Side-chain replacements in a minibinder against an actinomycete ferritin

The surface covered by this binder lay across two helical stretches of an Actinomycetes ferritin and their adjoining loops. One side offered an aspartate, a serine, a proline and an arginine. The other offered glycines, a serine and a leucine, flanked by another aspartate and arginine.

Target sequence: MDEKLQTLLNEQVNNEHGAALIYTQLAYEMDNLSFPGMRDWFFKQAEEEREHAQKFAEHLLDRGYRVELEDIQVGSVKAATPLDAFEASLAHEQKVSEQIREIARTADAAGDLDSRGLINWFLEEQVEEESSVSEIIDQLKLVGNDGSGLLRVDGSLAQR

Starting binder, 93 residues: SRRGLLSDADLAEAYRYMSPREQKYARQFVEVQNEQVRKLLDADGAERRELREVIKEDLYLIMRNTLRYFSRAGAEAFEAFIRRELEEFFARV

Here is the predicted structure of the unmutated complex.
Amino acid sequence: MDEKLQTLLNEQVNNEHGAALIYTQLAYEMDNLSFPGMRDWFFKQAEEEREHAQKFAEHLLDRGYRVELEDIQVGSVKAATPLDAFEASLAHEQKVSEQIREIARTADAAGDLDSRGLINWFLEEQVEEESSVSEIIDQLKLVGNDGSGLLRVDGSLAQR
Amino acid sequence: SRRGLLSDADLAEAYRYMSPREQKYARQFVEVQNEQVRKLLDADGAERRELREVIKEDLYLIMRNTLRYFSRAGAEAFEAFIRRELEEFFARV
């Protein structure tokens, strides 16, 4: 495996665990704001990010490479409103999408065909991730500060 | 006459069956209920008639969604209180 590709794949294991922690923090922020359905939505998203980390880790392990976890920084995660939380989520998903694109470009430059299935799965996943969050953002923008609208969105998101 | 607006004191008995976390969710619902009651009380004539049914259906839906996060005792106490208050209010509007 190309050395740069291996480095980026190992970094992505750490990045996906970091995403899980960010979503966990956003879930706590939604509970603090009294939106338990949005809290549960973010907890489920955190679980999915841990599964994403495992997919990258398993690819490395299957190809005979060691996986190394390092210090993971959650950073300052602040959300004064549900809209703030979902906008932070979109910004984070866009960052992850660019990380996946860099992995894709590196694998192509190295001629690494064995990573193609993994990378294509994530490219498609990220399209769906960004779209899903964008739709929620659109709903929250239409609702604005209307409390009954916010609680209806909360109820709908609790059903994932 | 409170005209359908609820305070923490009005919920004091129901709160006894709730954890602090459940009380926080209940306060959020009460704030939303008060907001909707104010919209209805500020409306006139035909607007009030149209809003009445929409607001009634929304509040019962939101209450049901909120109750998912309560213990059985908390849910029973909160639902019984809110249903009584909403029935009395909508009978007068």

All structures and binding effects here were computed rather than measured, so they may be mistaken.

At the start, binder helix 2 spanned both sides, from target D31 and S34 to target S148 and L151, while helix 3 lay against target L151, R152 and P36. Each round applied one or more binder replacements to the current lead, meaning the best design up to that point.

Round 1. For binding to the target, Y25Q+D58W+Y69W was predicted to be very harmful. Binder Y25 had hydrogen-bonded to target D31 and R39 and rested against target S34 and P36. Binder D58 had formed a salt bridge with target R152, and binder Y69 had leaned on target P36. The variant could not be placed reliably, so the damage could not be traced to one replacement. The starting design remained the current lead.

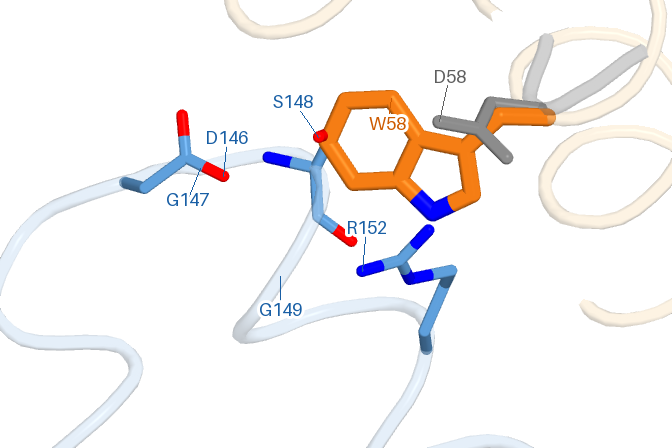
D58W laid onto the earlier design's pose near target S148 and R152, with the old side chain gray, the new one orange and target residues blue. Only one of the repeated predictions is pictured each time, with dashes for its possible hydrogen bonds; the description keeps to bonds found in a majority of the models.

Round 2. The computed effect of Y25H+I62M on binding was strongly detrimental. No dependable complex emerged. Histidine is shorter than tyrosine and may have failed to reach target D31 and R39, while flexible methionine may have fitted less well where binder I62 had met target S148, L151 and R152. Neither replacement was kept.

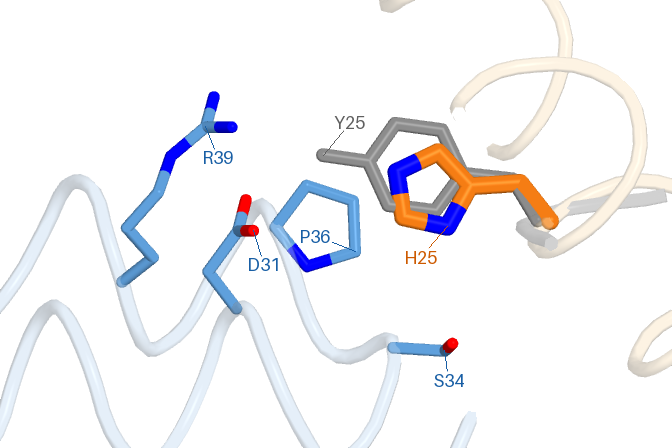
Y25H beside target D31, S34, P36 and R39.

Round 3. For the Q36E+I62L variant, predicted affinity rose relative to the current lead. Binder Q36 on helix 2 had only grazed the target, whereas E36 hydrogen-bonded to target S148 and pressed against it, despite the nearby negative charge of target D146. Binder L62 kept the neighbors that isoleucine had. The new serine contact was a plausible contributor, but this round did not separate the replacements. Both were carried forward.

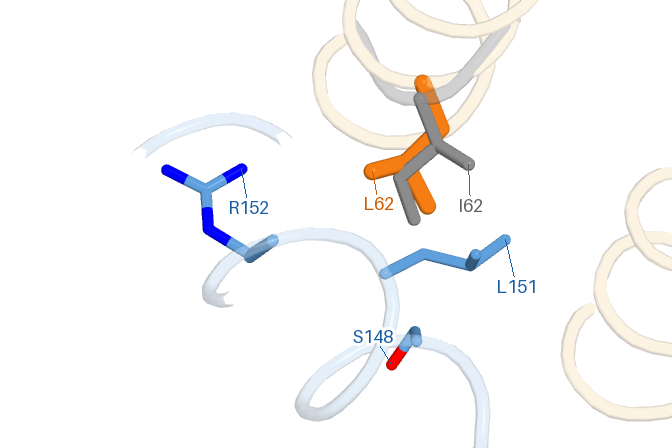
I62L with target S148, L151 and R152.

Round 4. Under E36K+R68N, modelled affinity moved sharply downward. Binder R68 on helix 3 had only brushed target G155, A158 and Q159, whereas binder E36 had hydrogen-bonded to target S148. Lysine might have seemed a natural partner for target D146, but its charged amine cannot accept a hydrogen bond. With no trustworthy placement, that explanation stayed a guess, and the pair was dropped.

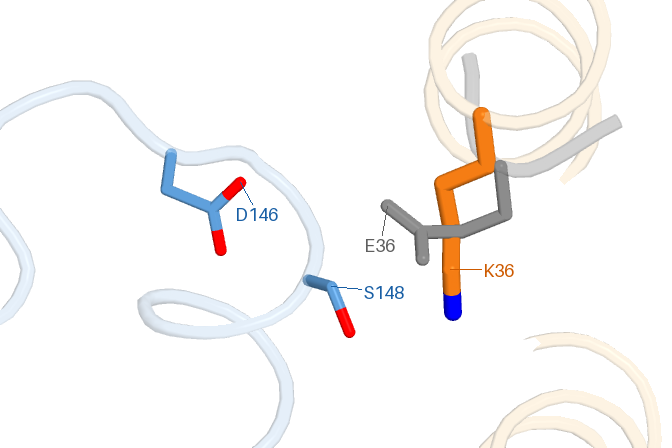
E36K near target D146 and S148.

Round 5. Benchmarked against the current lead, R68K ranked about equally for predicted binding. Arginine's marginal contacts with target G155, A158 and Q159 gave way to a lysine with no persistent partner, suggesting that they had contributed little. The current lead kept R68.

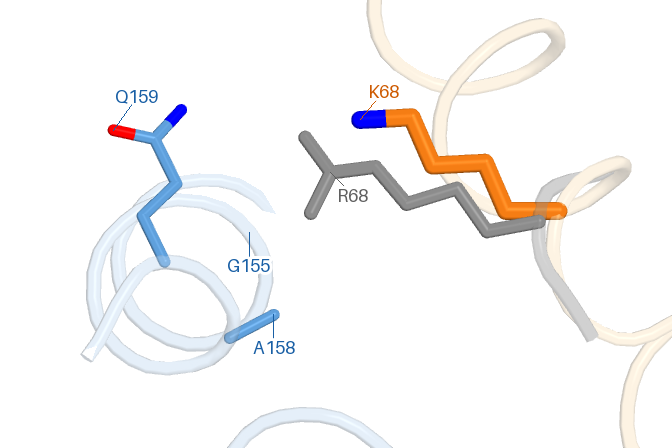
R68K with target G155, A158 and Q159.

Round 6. With K24D+E36K, predicted target engagement was greatly reduced. Binder K24 on helix 2 had held target D31 through a salt bridge and a hydrogen bond to its backbone, so aspartate there probably introduced repulsion. Binder E36 also reversed its charge, however, and no reliable structure was available to apportion the loss. Both replacements were discarded.

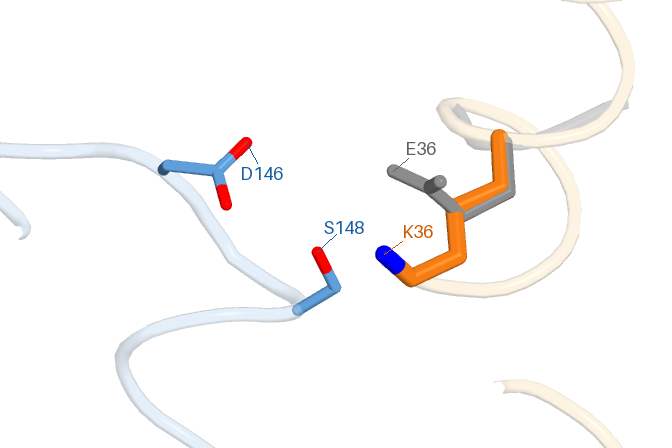
E36K laid onto the earlier design's pose beside target D146 and S148.

Round 7. For binding, K24N+E35Y+E36D was computed to be severely harmful. The variant had no convincing bound arrangement and was set aside. Neutral asparagine could not preserve the salt bridge to target D31, and the shorter aspartate may have fallen short of target S148. Binder E35 had scarcely reached target G147, leaving little contact to lose, although tyrosine added bulk.

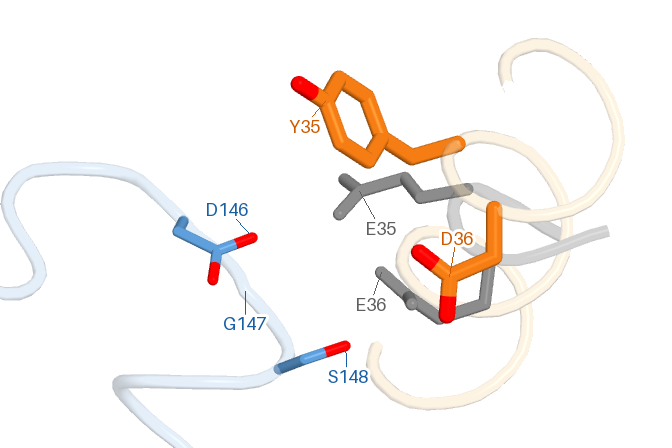
E36D and E35Y near target D146, G147 and S148.

Round 8. The predicted effect of Y25D+Q28S+V32I on binding was highly detrimental. These positions lined one face of binder helix 2. Binder Q28 had hydrogen-bonded to the backbone of target L33, and binder V32 had nestled against target G147, S148 and L151. The binder's placement became uncertain, but an acid facing target D31, serine's short reach and isoleucine's extra carbon were all possible causes. The current lead stood.

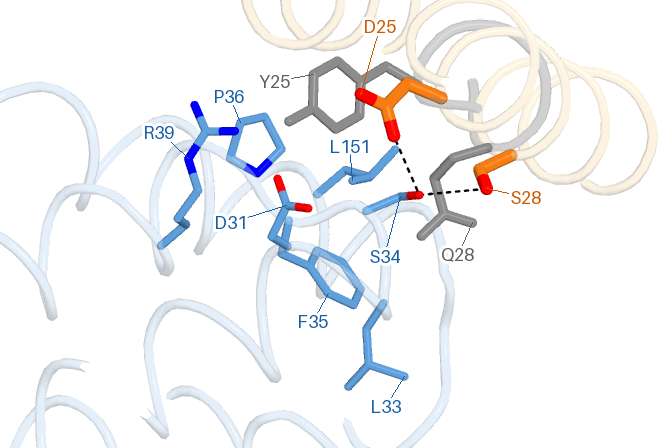
Y25D and Q28S among target D31, L33, S34, R39 and L151.

Round 9. For L61R+L62M, expected affinity fell below that of the current lead. Binder M62 still lay against target S148 and L151 but no longer against R152. Binder L61 had skimmed that same arginine, and R61 found no lasting contact. Poorer packing around target R152, or added positive charge near it, could have explained the decline. The pair was not retained.

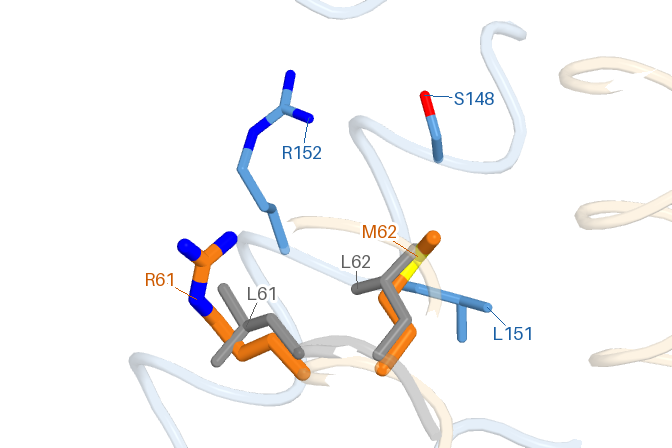
L62M and L61R beside target S148, L151 and R152.

Round 10. Under E36Q+L62Y, computed affinity moved steeply downward. Binder Y62 kept leucine's neighbors and added hydrogen bonds to target S148, including its backbone, while binder Q28 gained contact with target F35. Binder Q36 still touched target S148 but lacked glutamate's hydrogen bond. These contacts did not readily explain so large a loss, though the bulky ring may have been awkward to accommodate. The current lead was unchanged.

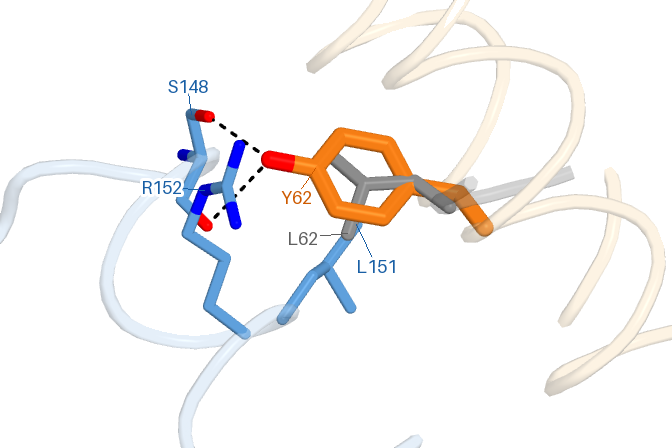
L62Y with target S148, L151 and R152.

Round 11. Compared with the current lead, D58T ranked higher for predicted binding. On helix 3, the salt bridge to target R152 became a hydrogen bond from threonine. Exposed salt bridges often yield little net energy because both charges must shed water, so a small neutral partner may have engaged the arginine more cheaply. The gain belonged to this single replacement, which was carried forward.

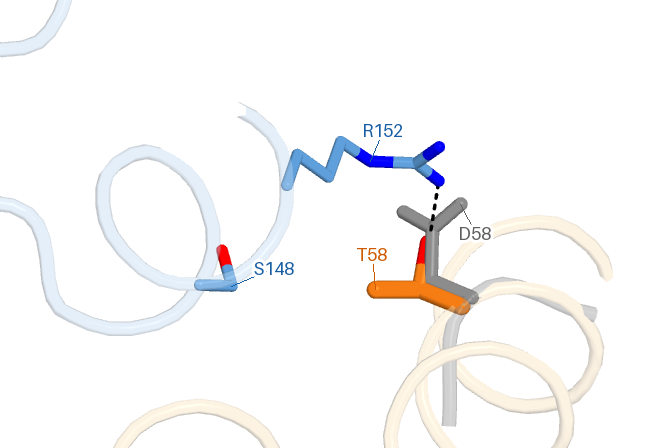
D58T near target S148 and R152.

Round 12. With E31A+F70L+F81L, modelled target engagement improved. These binder positions, in helix 2, a loop and helix 4 respectively, had no sustained target contact before or after. Elsewhere, packing was gained between binder K24 and target S34, binder Y25 and target D31, and binder Q28 and target L151, although the last two had also appeared in earlier models. Helix 2 may have settled differently, but no individual replacement could be credited. All three joined the current lead.

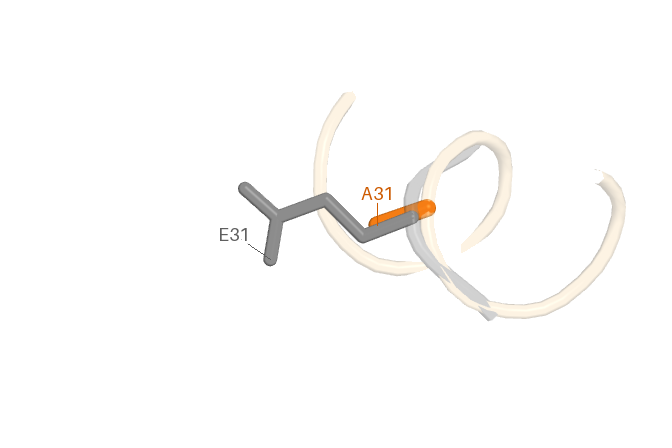
E31A on the binder, with no target residue close enough to be drawn.

Round 13. For binding to the target, Q28L was predicted to be harmful. Glutamine had hydrogen-bonded to the backbone of target L33 and S34. Leucine preserved the packing against target S34 and L151 and added F35, but could form neither bond. The extra hydrophobic contact apparently did not repay the loss, so the binder kept Q28.

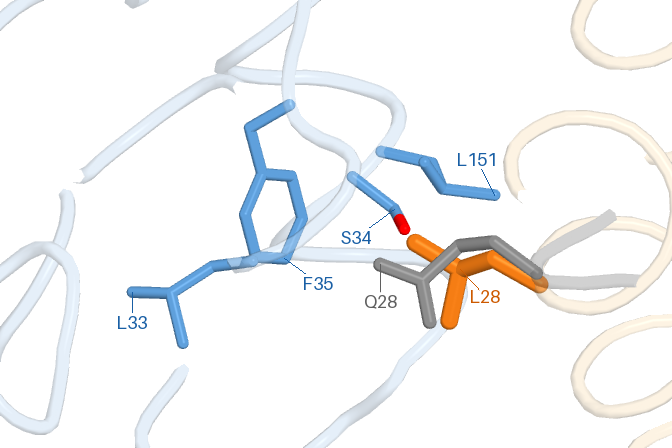
Q28L among target L33, S34, F35 and L151.

Round 14. The modelled effect of R21V+Y25K+Y69W on binding was severely detrimental. No credible complex was obtained, and the variant was dropped. Valine removed binder R21's like-charge encounter with target R39, but also its salt bridge to target D31. Lysine lacked the ring that binder Y25 had laid against target S34 and P36, and tryptophan may have crowded that proline.

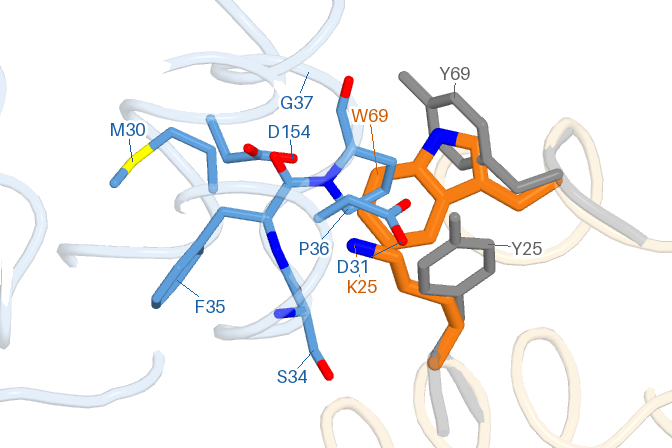
Y25K and Y69W laid onto the earlier design's pose near target D31, S34, P36 and D154.

Round 15. For K24R+Y25A+F29W, predicted affinity fell far below that of the current lead. Binder R24 preserved both polar interactions with target D31, though not the packing on S34, and binder W29 only grazed target L151, as phenylalanine had. Binder A25 lost everything tyrosine had supplied except a faint touch on target S34. Binder Q28 also lost its bond to the target L33 backbone while gaining contact with target F35. Removing the tyrosine was the likeliest cause, though it was not tested alone. None was kept.

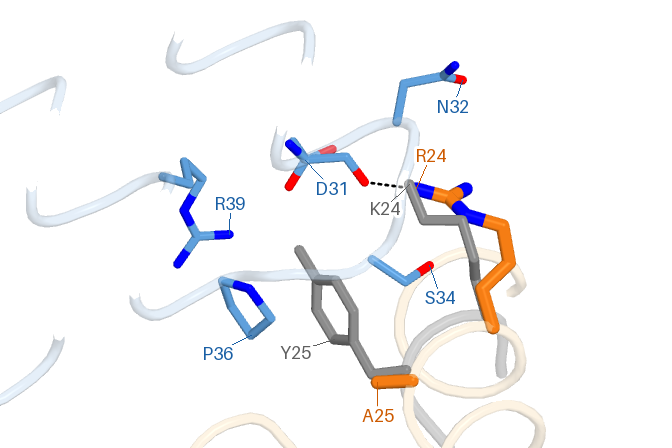
K24R and Y25A beside target D31, S34, P36 and R39.

Round 16. Under L62I, computed affinity hardly moved. The restored isoleucine met the same target S148, L151 and R152. Binder T58 gained packing against target R152, while binder E36 lost its hydrogen bond to target S148. This hinted that Q36E had mattered more than I62L in round 3, although that bond alone seemed an incomplete explanation. The current lead kept L62.

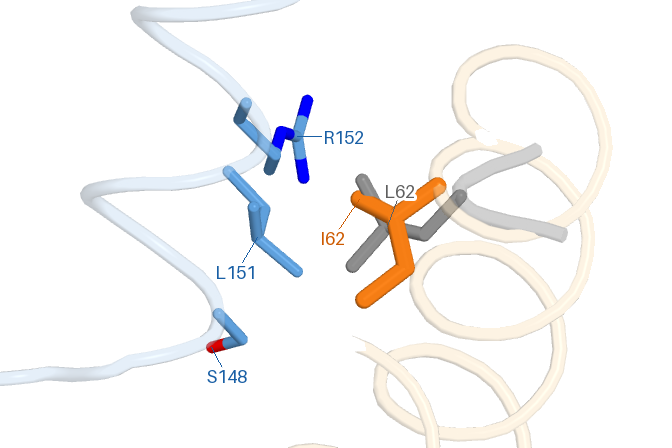
L62I with target S148, L151 and R152.

Round 17. Benchmarked against the current lead, V32F ranked far lower for predicted binding. Valine had sat against target G147, S148 and L151, where small residues allow helices to approach closely. The variant could not be positioned with confidence, most likely because the ring had no room there, and it was rejected.

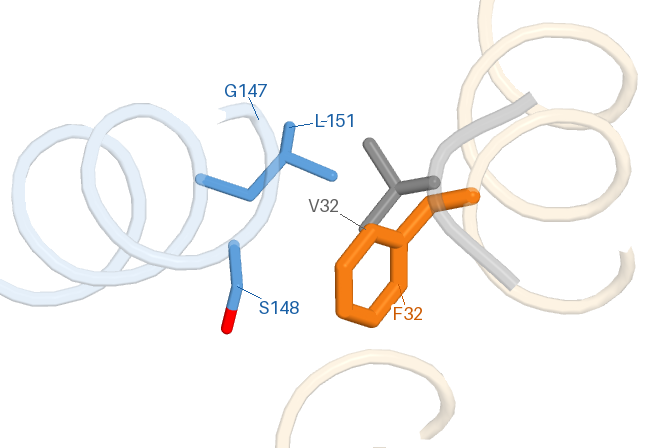
V32F near target G147, S148 and L151.

The best design overall came from round 12 and carried E31A+Q36E+D58T+I62L+F70L+F81L. It ranked far above the start for predicted binding, and its interface was modelled with confidence.

Final binder: SRRGLLSDADLAEAYRYMSPREQKYARQFVAVQNEEVRKLLDADGAERRELREVIKETLYLLMRNTLRYLSRAGAEAFEALIRRELEEFFARV

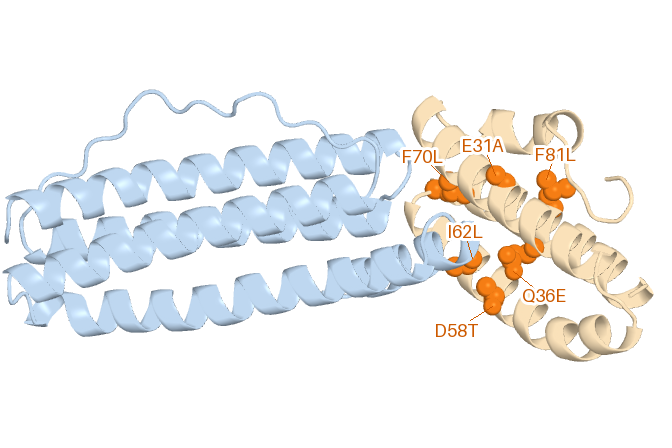
The whole final complex, with the target pale blue, the binder pale orange and side chains that differ from the start as orange spheres.

Around target D31 to R39, the predictions favored positive side chains at binder positions 21 and 24 facing the aspartate, a tyrosine at 25 combining ring packing with hydrogen bonds, and a glutamine at 28 reaching the target backbone. Binder Y69 covered target P36. Every variant lacking binder Y25 fared much worse, although among these positions only 28 was tested alone.

Around target D146 to R152, they favored a compact valine at binder position 32, leucine or isoleucine at 62, and threonine over aspartate at 58. Glutamate at binder position 36 was supported only by combined replacements, and the salt bridge from binder K39 to target D146 went untested.

The clearest things to avoid, by these predictions, were aromatic bulk at binder position 32 and a hydrophobic substitute at 28. Variants with methionine or tyrosine at 62, or without the positive charge at 24, also lost ground, always alongside other replacements. Positions away from the interface deserved attention too, since one such combination improved predicted binding.